# Minibinder substitutions against a DUF7689 domain

An arginine stands on a loop of the target, a DUF7689 domain-containing protein from Chloroflexota, offering both a positive charge and a long stem to lean on. A 71-residue minibinder meets it there. All structures and binding outcomes here come from computational prediction, not measurement.

Target sequence: MDSQRERYFPNLIRGQYQDTSSEDPFYNCIAWSVGDESRWWQPSGRAEHYWPPGFPIDDYSVNTLVAVFQQFGFELCETADLDQGYEKIAVYASPDRDYAHTARQLVDGRWASKMGEWEDIEHDTVDVLEGQTYGTAQTFLHRPTDGE

Starting binder: RRRRETAYEVAYELWKAYLRERGLDVRDFLIFTDAQLAEFAAWLKAQLREHGFDMSDAEIRRLHKYIRNQL

A model of the two together, with the target as the first chain:
């Protein structure tokens, strides 16, 4: 694992995260949050990127991302707490309210993150990845888990 | 649009060249200060004009978001 990653994520502490899988360039954290492992979701307007119809290109705002997730059955919730019977995502955003990252909550309450083209990680809390790179995790959404 | 696609491709290569010339990792872009981002934005706009793309400040800001979200 590249130890330089702590330069970009200052709250990484040995023992508070675990690398899980090699990076996969075919999908990103947003795609993965809705269960899509085949496409890179980004509102770029480029042919290789997907963005749901009806949502504007070049709009990286948290509000639009929330609306996209709501179309996939997610609803806003107030905390990072584990809610039994729900799957949860956290949205990281810069102070200007553009999103930078999403993480999925694991069944034990820890979090999993697909970090662009870096290796995937599992991390104990959302604050582990907070900082200048991703901003802060101030928006949470949840939906009932499949099979419920 | 093919013209938008070409402009984005040129901007992305220019961005990599900018970092390489300064001995920086591409991921260092994620921790640029506001001053560093402003300097890069001005440089990028001028370089794109030399490649035939006369972009507004708003278009340059959209390119920044595009690049950042590739990382």
């Amino acid at each position: 694992m590249d130890s330089q990653r702590e330069r970009y994520f200052p709250n990484l502490i040995r023992g508070q995260y675990q690398d899980t899988s090699s990076e996969d360039p075919f999908y990103n954290c947003i795609a993965w949050s809705v269960g899509d492992e085949s496409r890179w979701w980004q509102p770029s307007g480029r042919a290789e990127h997907y963005w749901p119809p009806g949502f504007p290109i070049d709009d990286y705002s948290v509000n639009t991302l929330v609306a996209v997730f709501q179309q996939f059955g997610f609803e806003l919730c107030e905390t990072a707490d584990l809610d039994q019977g729900y799957e949860k995502i956290a949205v990281y955003a810069s102070p200007d309210r553009d999103y930078a990252h999403t993480a999925r909550q694991l069944v034990d309450g820890r979090w999993a993150s697909k970090m662009g083209e870096w290796e995937d990680i599992e991390h104990d809390t959302v604050d582990v990845l907070e900082g200048q790179t991703y901003g802060t995790a101030q928006t949470f959404l949840h939906r009932p888990t499949d099979g419920e | 649009r093919r013209r938008r696609e070409t402009a984005y491709e040129v901007a992305y290569e220019l961005w990599k060249a900018y970092l390489r010339e300064r001995g920086l990792d591409v991921r260092d872009f994620l921790i640029f200060t506001d001053a560093q981002l402003a300097e890069f934005a001005a440089w990028l706009k001028a370089q794109l004009r030399e490649h035939g793309f006369d972009m507004s400040d708003a278009e340059i800001r959209r390119l920044h978001k595009y690049i950042r979200n590739q990382l």

Initially, the binder's first and fourth helices flank that residue, target Arg46, while its second helix lies against target Arg7, Tyr8 and Trp118. Each design modifies the incumbent, the best binder so far, and is compared with it. Substitutions are always in the binder.

## Glu5 to Gln, Arg62 to Ile

Modeling suggests that, with glutamine in place of Glu5 and isoleucine in place of Arg62, the binder gains affinity. Gln5 gives up a salt bridge to target Arg46 but turns a like-charge encounter with target Glu48 into a hydrogen bond. Ile62, in the fourth helix, still rests against target Asp58, without the former salt bridge. Neither substitution can be credited alone, and both carry forward.

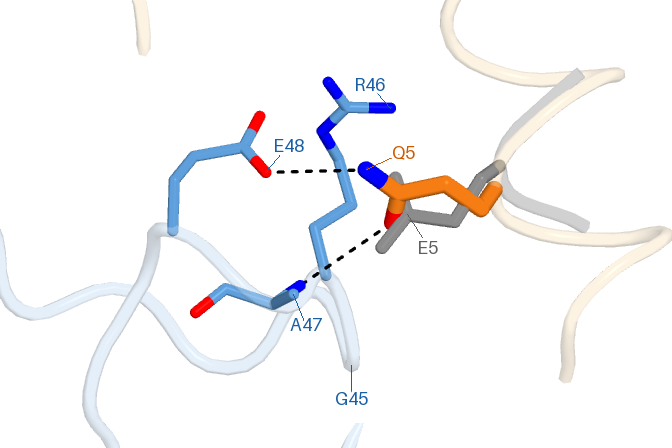
Glutamine in place of Glu5 near target Arg46, Ala47 and Glu48, with the old side chain gray, the new one orange and target residues blue. These views use one predicted model apiece and draw its polar contacts as dashes; the text counts only contacts that most of the models share.

## Met55 to Gly

It would seem that glycine in place of Met55 leaves predicted affinity lower. Neither residue at this loop position touches the target steadily, yet binder Arg4, Gln5 and Ile31 each lose a hydrogen bond. Glycine may loosen the binder's fold.

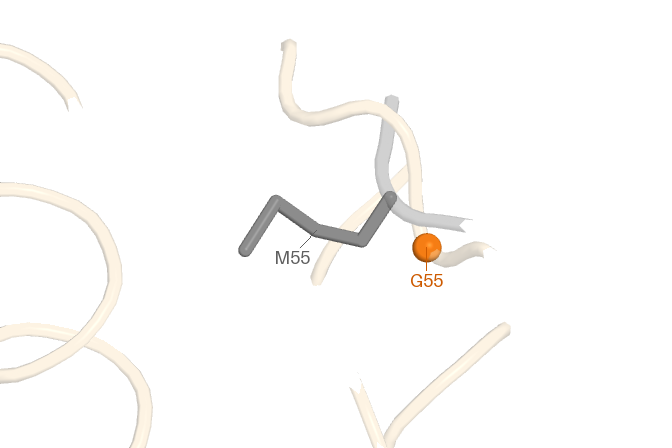
Glycine in place of Met55, with no target residue near enough to draw.

## Asn69 to Phe, Gln70 to Leu

Compared with the incumbent, the binder carrying phenylalanine in place of Asn69 and leucine in place of Gln70 shows about the same computed affinity. In the fourth helix, Phe69 extends its packing to target Ile30, Tyr99 and Ala100, and Leu70 meets target Trp40. Their predecessors' hydrogen bonds to target Gln42 and His49 disappear, perhaps cancelling that benefit. The incumbent stays.

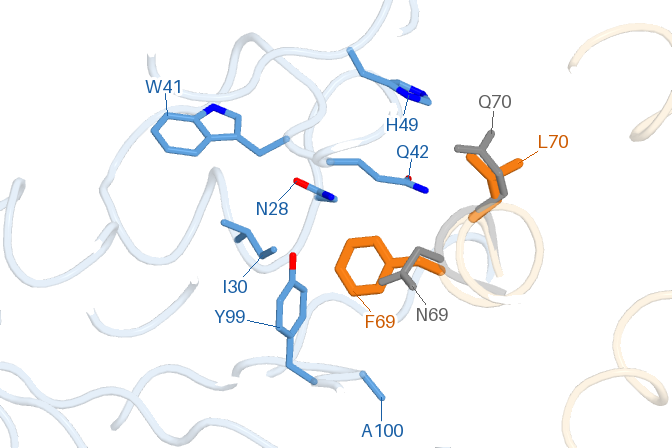
Phenylalanine and leucine in place of Asn69 and Gln70, near target Ile30, Gln42, His49 and Tyr99.

## Leu30 to Ile, Lys65 to Arg

Predicted binding with isoleucine in place of Leu30 and arginine in place of Lys65 is far worse than the incumbent's. Binder Ile30 still touches target Thr133, and Arg65 keeps both the packing on target Tyr60 and the salt bridge to target Asp98. Those contacts do not explain the drop, though farther away binder Arg4 loses its bonds to target Ser44 and Asp58.

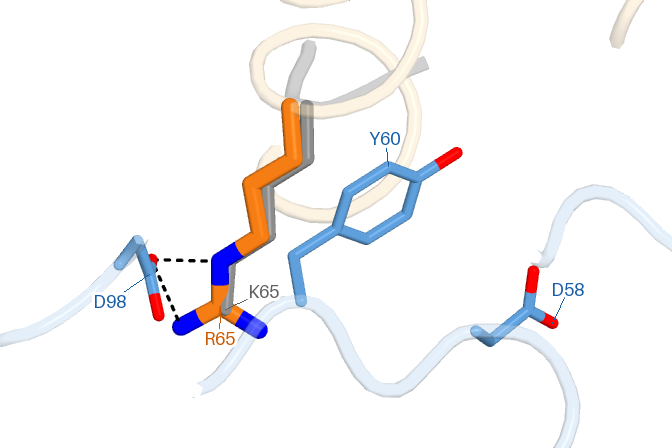
Arginine in place of Lys65, beside target Asp58, Tyr60 and Asp98.

## Lys65 to Leu, Asn69 to Tyr

Modeling suggests that the binder loses affinity with leucine in place of Lys65 and tyrosine in place of Asn69. Leu65 preserves the packing but cannot form a salt bridge with target Asp98. Tyr69 reaches target Tyr99 and Ala100 while losing a backbone hydrogen bond to target Gln42. The added packing apparently fails to repay the lost polar contacts.

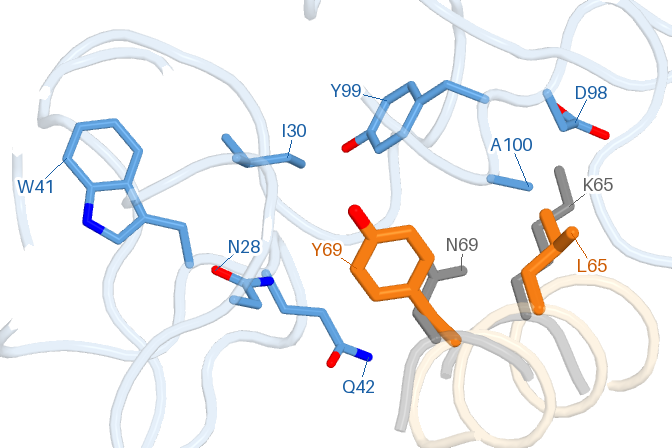
Tyrosine and leucine in place of Asn69 and Lys65, near target Gln42, Asp98, Tyr99 and Ala100.

## Asp25 to Ser

Serine in place of Asp25 would seem to leave predicted affinity much lower. Either side chain only grazes target Tyr8, but nearby binder Asp28 stops packing against that ring. Asp25 lies in the loop just before the second helix, and aspartates often stabilize the start of a helix, so it may position its neighbors.

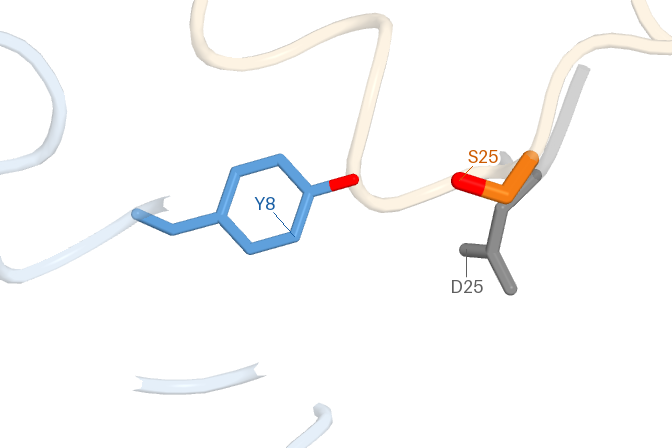
Serine in place of Asp25, beside target Tyr8.

## Asp28 to Pro

Against the incumbent, the binder carrying proline in place of Asp28 shows a large computed loss of affinity. From the second helix, the aspartate forms a salt bridge with target Arg7 and a hydrogen bond with target Tyr8. Proline can make neither and may also distort the helix, since binder Ile31 and Phe32 lose their backbone bonds to target Gln132.

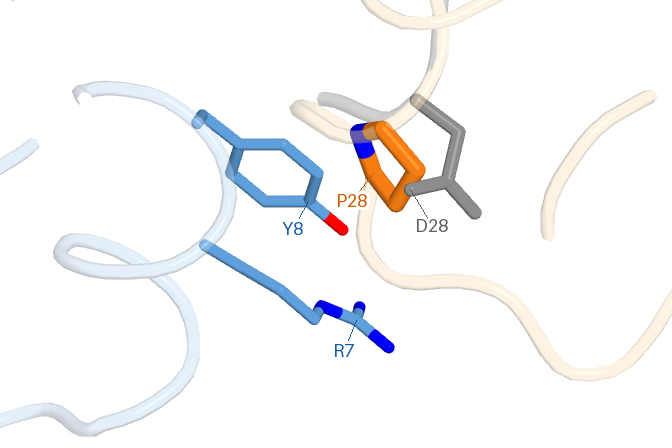
Proline in place of Asp28, near target Arg7 and Tyr8.

## Asp28 to Glu, Phe32 to Gly

Modeled binding with glutamate in place of Asp28 and glycine in place of Phe32 falls far below the incumbent's. Glu28 retains the salt bridge to target Arg7 and hydrogen bonding to target Tyr8, though not the packing. In the loop after the helix, Gly32 loses the backbone bond to target Gln132, as does binder Ile31. Removing the ring may leave this segment unsupported.

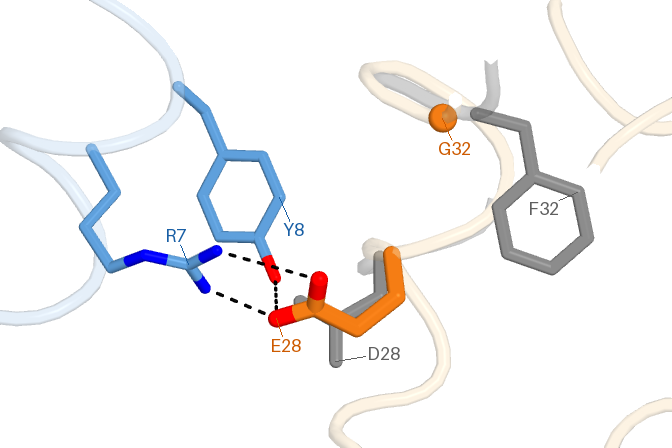
Glutamate and glycine in place of Asp28 and Phe32, with target Arg7 and Tyr8.

## Tyr8 to Trp, Asp28 to Glu

Modeling suggests that, with tryptophan in place of Tyr8 and glutamate in place of Asp28, the binder roughly retains its affinity. Trp8, in the first helix, still lies against target Arg46 but drops a hydrogen bond to target Asp58. Glu28 reproduces the aspartate's contacts, so either acid appears workable, which casts suspicion on Gly32 in the previous design. The incumbent is kept.

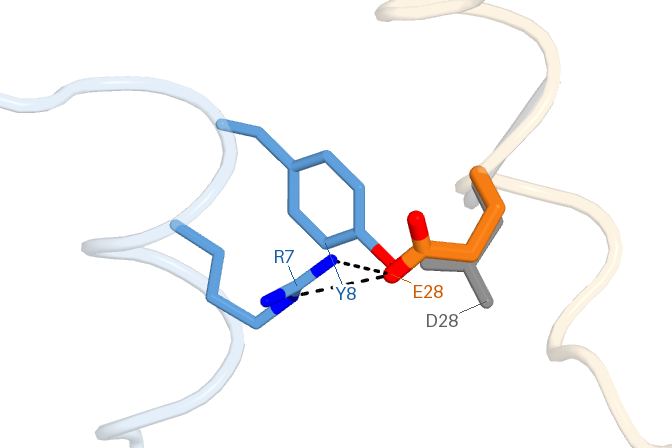
Glutamate in place of Asp28, facing target Arg7 and Tyr8.

## Phe32 to Gly, Asn69 to Phe

It would seem that glycine in place of Phe32 with phenylalanine in place of Asn69 leaves predicted affinity far lower. Phe69 again packs broadly around target Tyr99. Gly32 keeps its backbone bond to target Gln132, but binder Ile31 loses its own. Both Gly32 designs fare badly, suggesting that Phe32 supports the binder's shape, although neither isolates it.

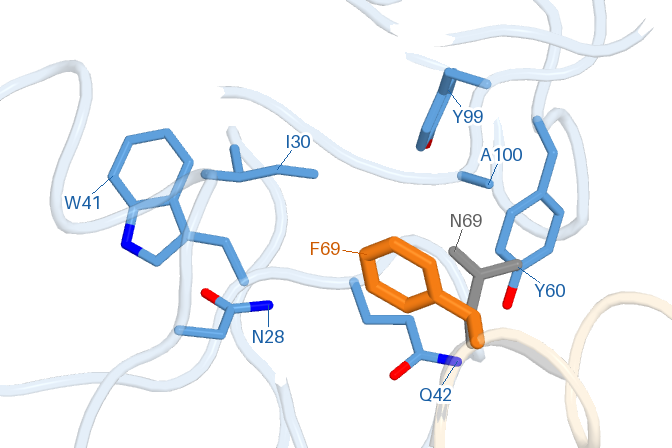
Phenylalanine in place of Asn69, near target Ile30, Gln42, Tyr60 and Tyr99.

## Asp28 to Tyr, Leu71 to Tyr

Relative to the incumbent, the binder carrying tyrosines in place of Asp28 and Leu71 shows a predicted loss of affinity. Terminal Tyr71 turns glancing contacts into packing on target Trp118 and backbone bonds to target Gly116 and Tyr134. Tyr28 lies against target Gln4, Arg5 and Tyr8 but forfeits the salt bridge to target Arg7, plausibly the greater cost.

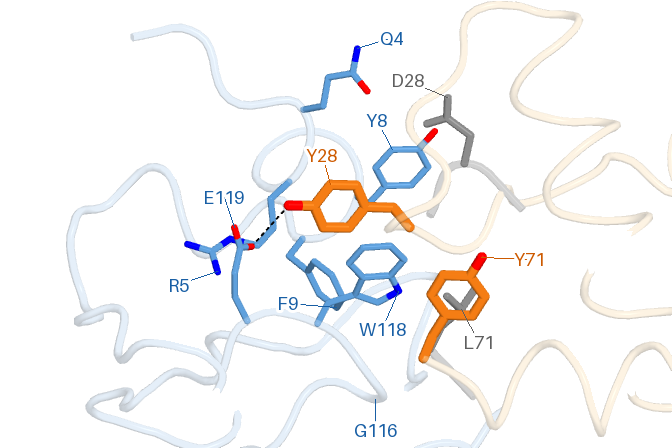
Tyrosines in place of Asp28 and Leu71 near target Gln4, Tyr8 and Trp118, with the old binder laid onto the new pose.

## Ile62 to Tyr, Asn69 to Thr

Computed binding with tyrosine in place of Ile62 and threonine in place of Asn69 is far worse than the incumbent's. The binder cannot be placed reliably, so the fate of its contacts with target Asp58, Gln42 and Tyr60 is unknown. Either substitution could be responsible.

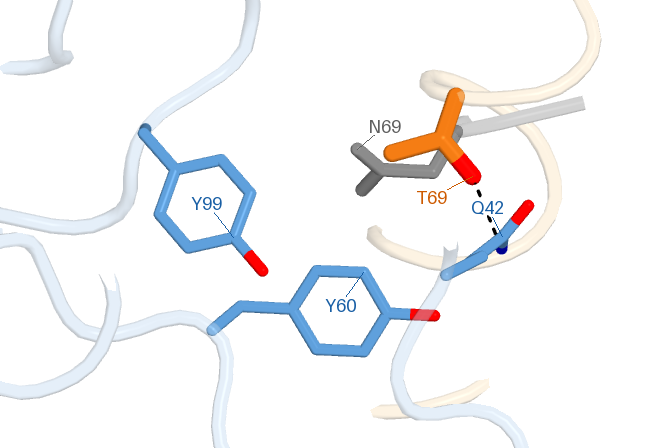
Threonine in place of Asn69, near target Gln42, Tyr60 and Tyr99.

## Arg4 to Ala, Arg68 to Leu

Modeling suggests that the binder loses affinity with alanine in place of Arg4 and leucine in place of Arg68. Arg4 links the first helix to target Asp58 and the backbone of target Ser44, while Arg68 links the fourth to the backbone of target Gln132 and Thr133. Neither replacement makes steady contact, presumably for lack of reach and hydrogen-bond donors.

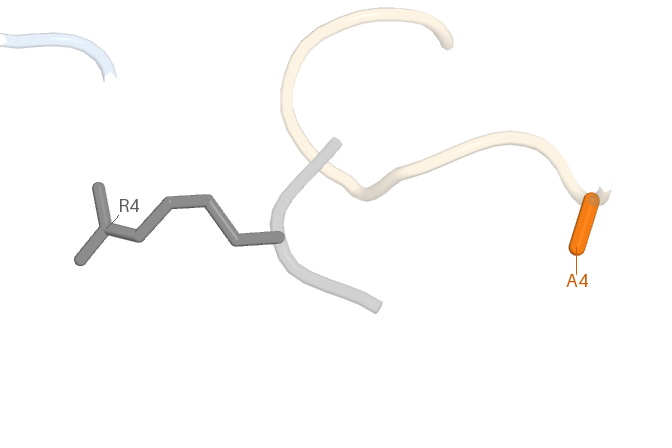
Alanine in place of Arg4, with the old binder laid onto the new pose and no target residue near enough to draw.

## Arg27 to Trp, Tyr66 to Asp

Tryptophan in place of Arg27 with aspartate in place of Tyr66 would seem to leave predicted affinity much lower, and the binder's position becomes uncertain. In the incumbent, Arg27 touches target Tyr8 and Trp118 and pairs with target Glu117. Tyr66 covers target Ser44, Arg46 and His49 and hydrogen-bonds to that arginine. Losing either set of contacts could explain the result.

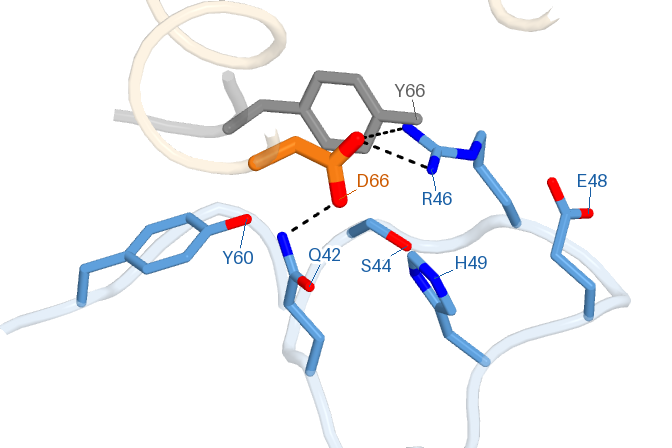
Aspartate in place of Tyr66, near target Ser44, Arg46, Glu48 and His49.

## Tyr66 to Leu, Gln70 to Met

Compared with the incumbent, the binder carrying leucine in place of Tyr66 and methionine in place of Gln70 shows lower modeled affinity. Leu66 still touches target Ser44 and Arg46, and Met70 touches target His49, but their predecessors' hydrogen bonds to target Arg46, Gln42 and His49 are gone. This polar patch seems to need more than nonpolar cover.

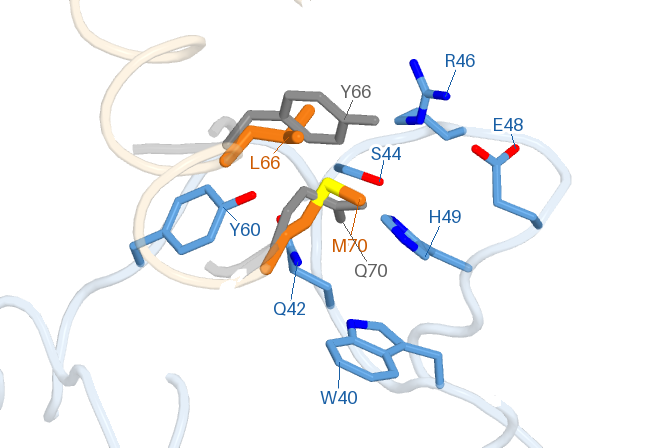
Leucine and methionine in place of Tyr66 and Gln70, near target Gln42, Ser44, Arg46 and His49.

## Gln5 to Glu, Trp15 to His

Predicted binding with glutamate in place of Gln5 and histidine in place of Trp15 is better than the incumbent's, and both carry forward. The restored Glu5 still touches target Arg46 and bonds to the backbone of target Ala47, but makes fewer hydrogen bonds than glutamine. Neither residue at position 15 contacts the target steadily. Binder Tyr8 and Glu9 gain packing on target Ser44 and Arg46, respectively, so the first helix may sit better.

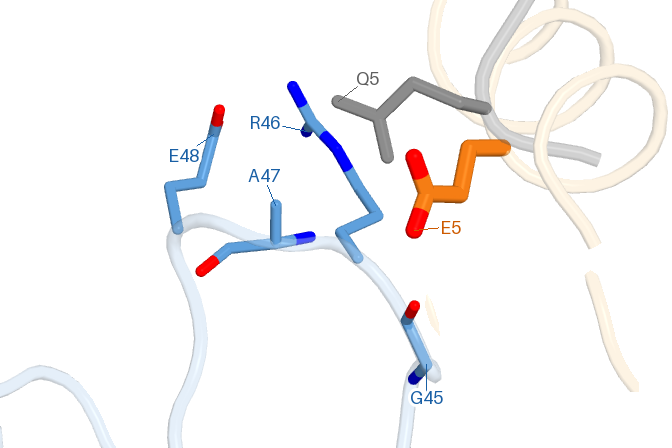
Glutamate in place of Gln5, beside target Arg46, Ala47 and Glu48.

## Lys65 to Glu

Modeling suggests that, with glutamate in place of Lys65, the binder loses much of its affinity. Packing on target Tyr60 persists, but the salt bridge to target Asp98 becomes a meeting of like charges, and binder Arg68 loses its bonds to the target backbone. Repulsion is the likely cause, although the earlier Arg65 design indicates that positive charge alone guarantees nothing.

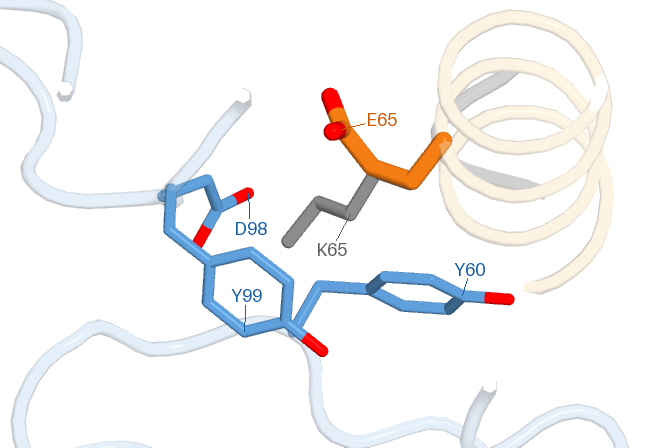
Glutamate in place of Lys65, near target Tyr60, Asp98 and Tyr99.

## Asn69 to Phe, Gln70 to Leu, with Glu5 and His15

It would seem that phenylalanine in place of Asn69 and leucine in place of Gln70 leave predicted affinity lower on this incumbent. They again add nonpolar packing while sacrificing Gln70's bonds to target Gln42 and His49. This time, binder Tyr8 and Glu9 also lose their newly gained packing, which may explain why a previously neutral pair now carries a cost.

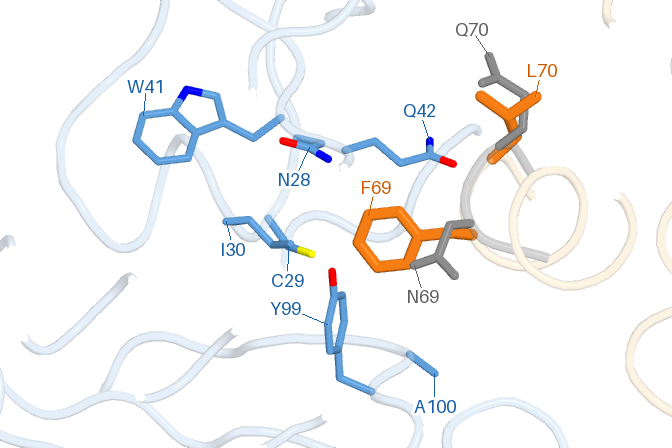
Phenylalanine and leucine in place of Asn69 and Gln70, near target Cys29, Ile30, Gln42 and Tyr99.

## Arg2 to Asn

Against the incumbent, the binder carrying asparagine in place of Arg2 shows a computed gain in affinity, and the substitution is kept. Neither residue at this position in the N-terminal tail makes steady contact with the target, so the contacts do not explain the gain.

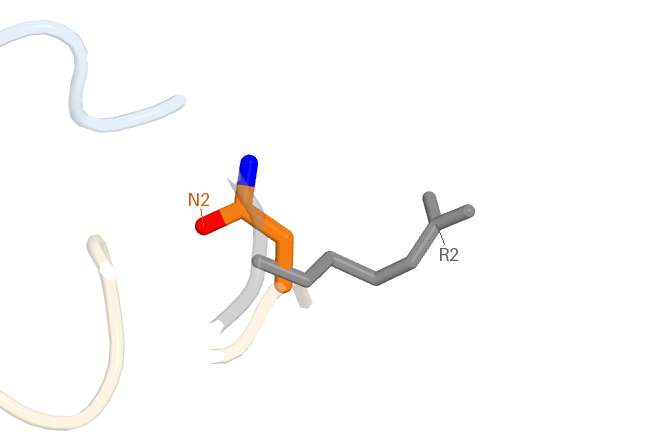
Asparagine in place of Arg2, with no target residue near enough to draw.

## The resulting binder

That design is the best overall, with a confidently modeled interface and predicted binding far better than the starting binder's. It differs from the start only at Asn2, His15 and Ile62.

Final binder: RNRRETAYEVAYELHKAYLRERGLDVRDFLIFTDAQLAEFAAWLKAQLREHGFDMSDAEIRILHKYIRNQL

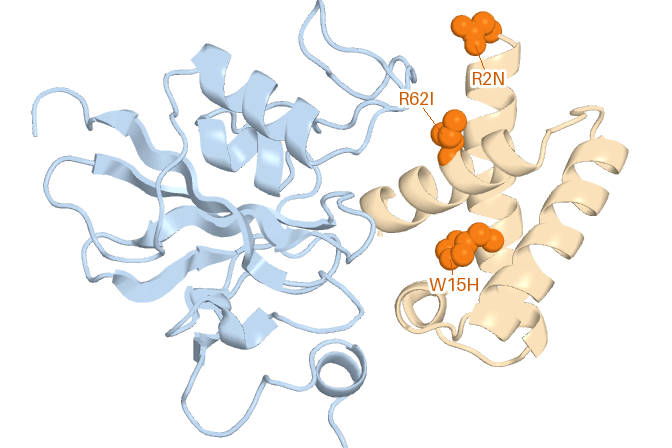
The final complex, with the target pale blue, the binder pale orange and side chains that differ from the start as orange spheres.

## What the target wants

Around target Arg46, the predictions favor packing combined with hydrogen bonding: an aromatic residue at binder position 8, Tyr66, and glutamate or glutamine at 5. They favor Asn69 and Gln70 near target Gln42 and His49, where added nonpolar bulk brings no gain. Binder Arg4 and Arg68 supply long polar links, and isoleucine serves at 62.

The clearest predicted preferences are for an acid at binder position 28, facing target Arg7 and Tyr8, and lysine at 65, facing target Asp98. Binder Arg27 and Leu30 cover target Trp118, though neither is tested alone. The predictions argue against proline at 28, an acid at 65, serine at 25 and glycine at 55 or, less certainly, 32, since even side chains that scarcely meet the target may hold the interface in shape.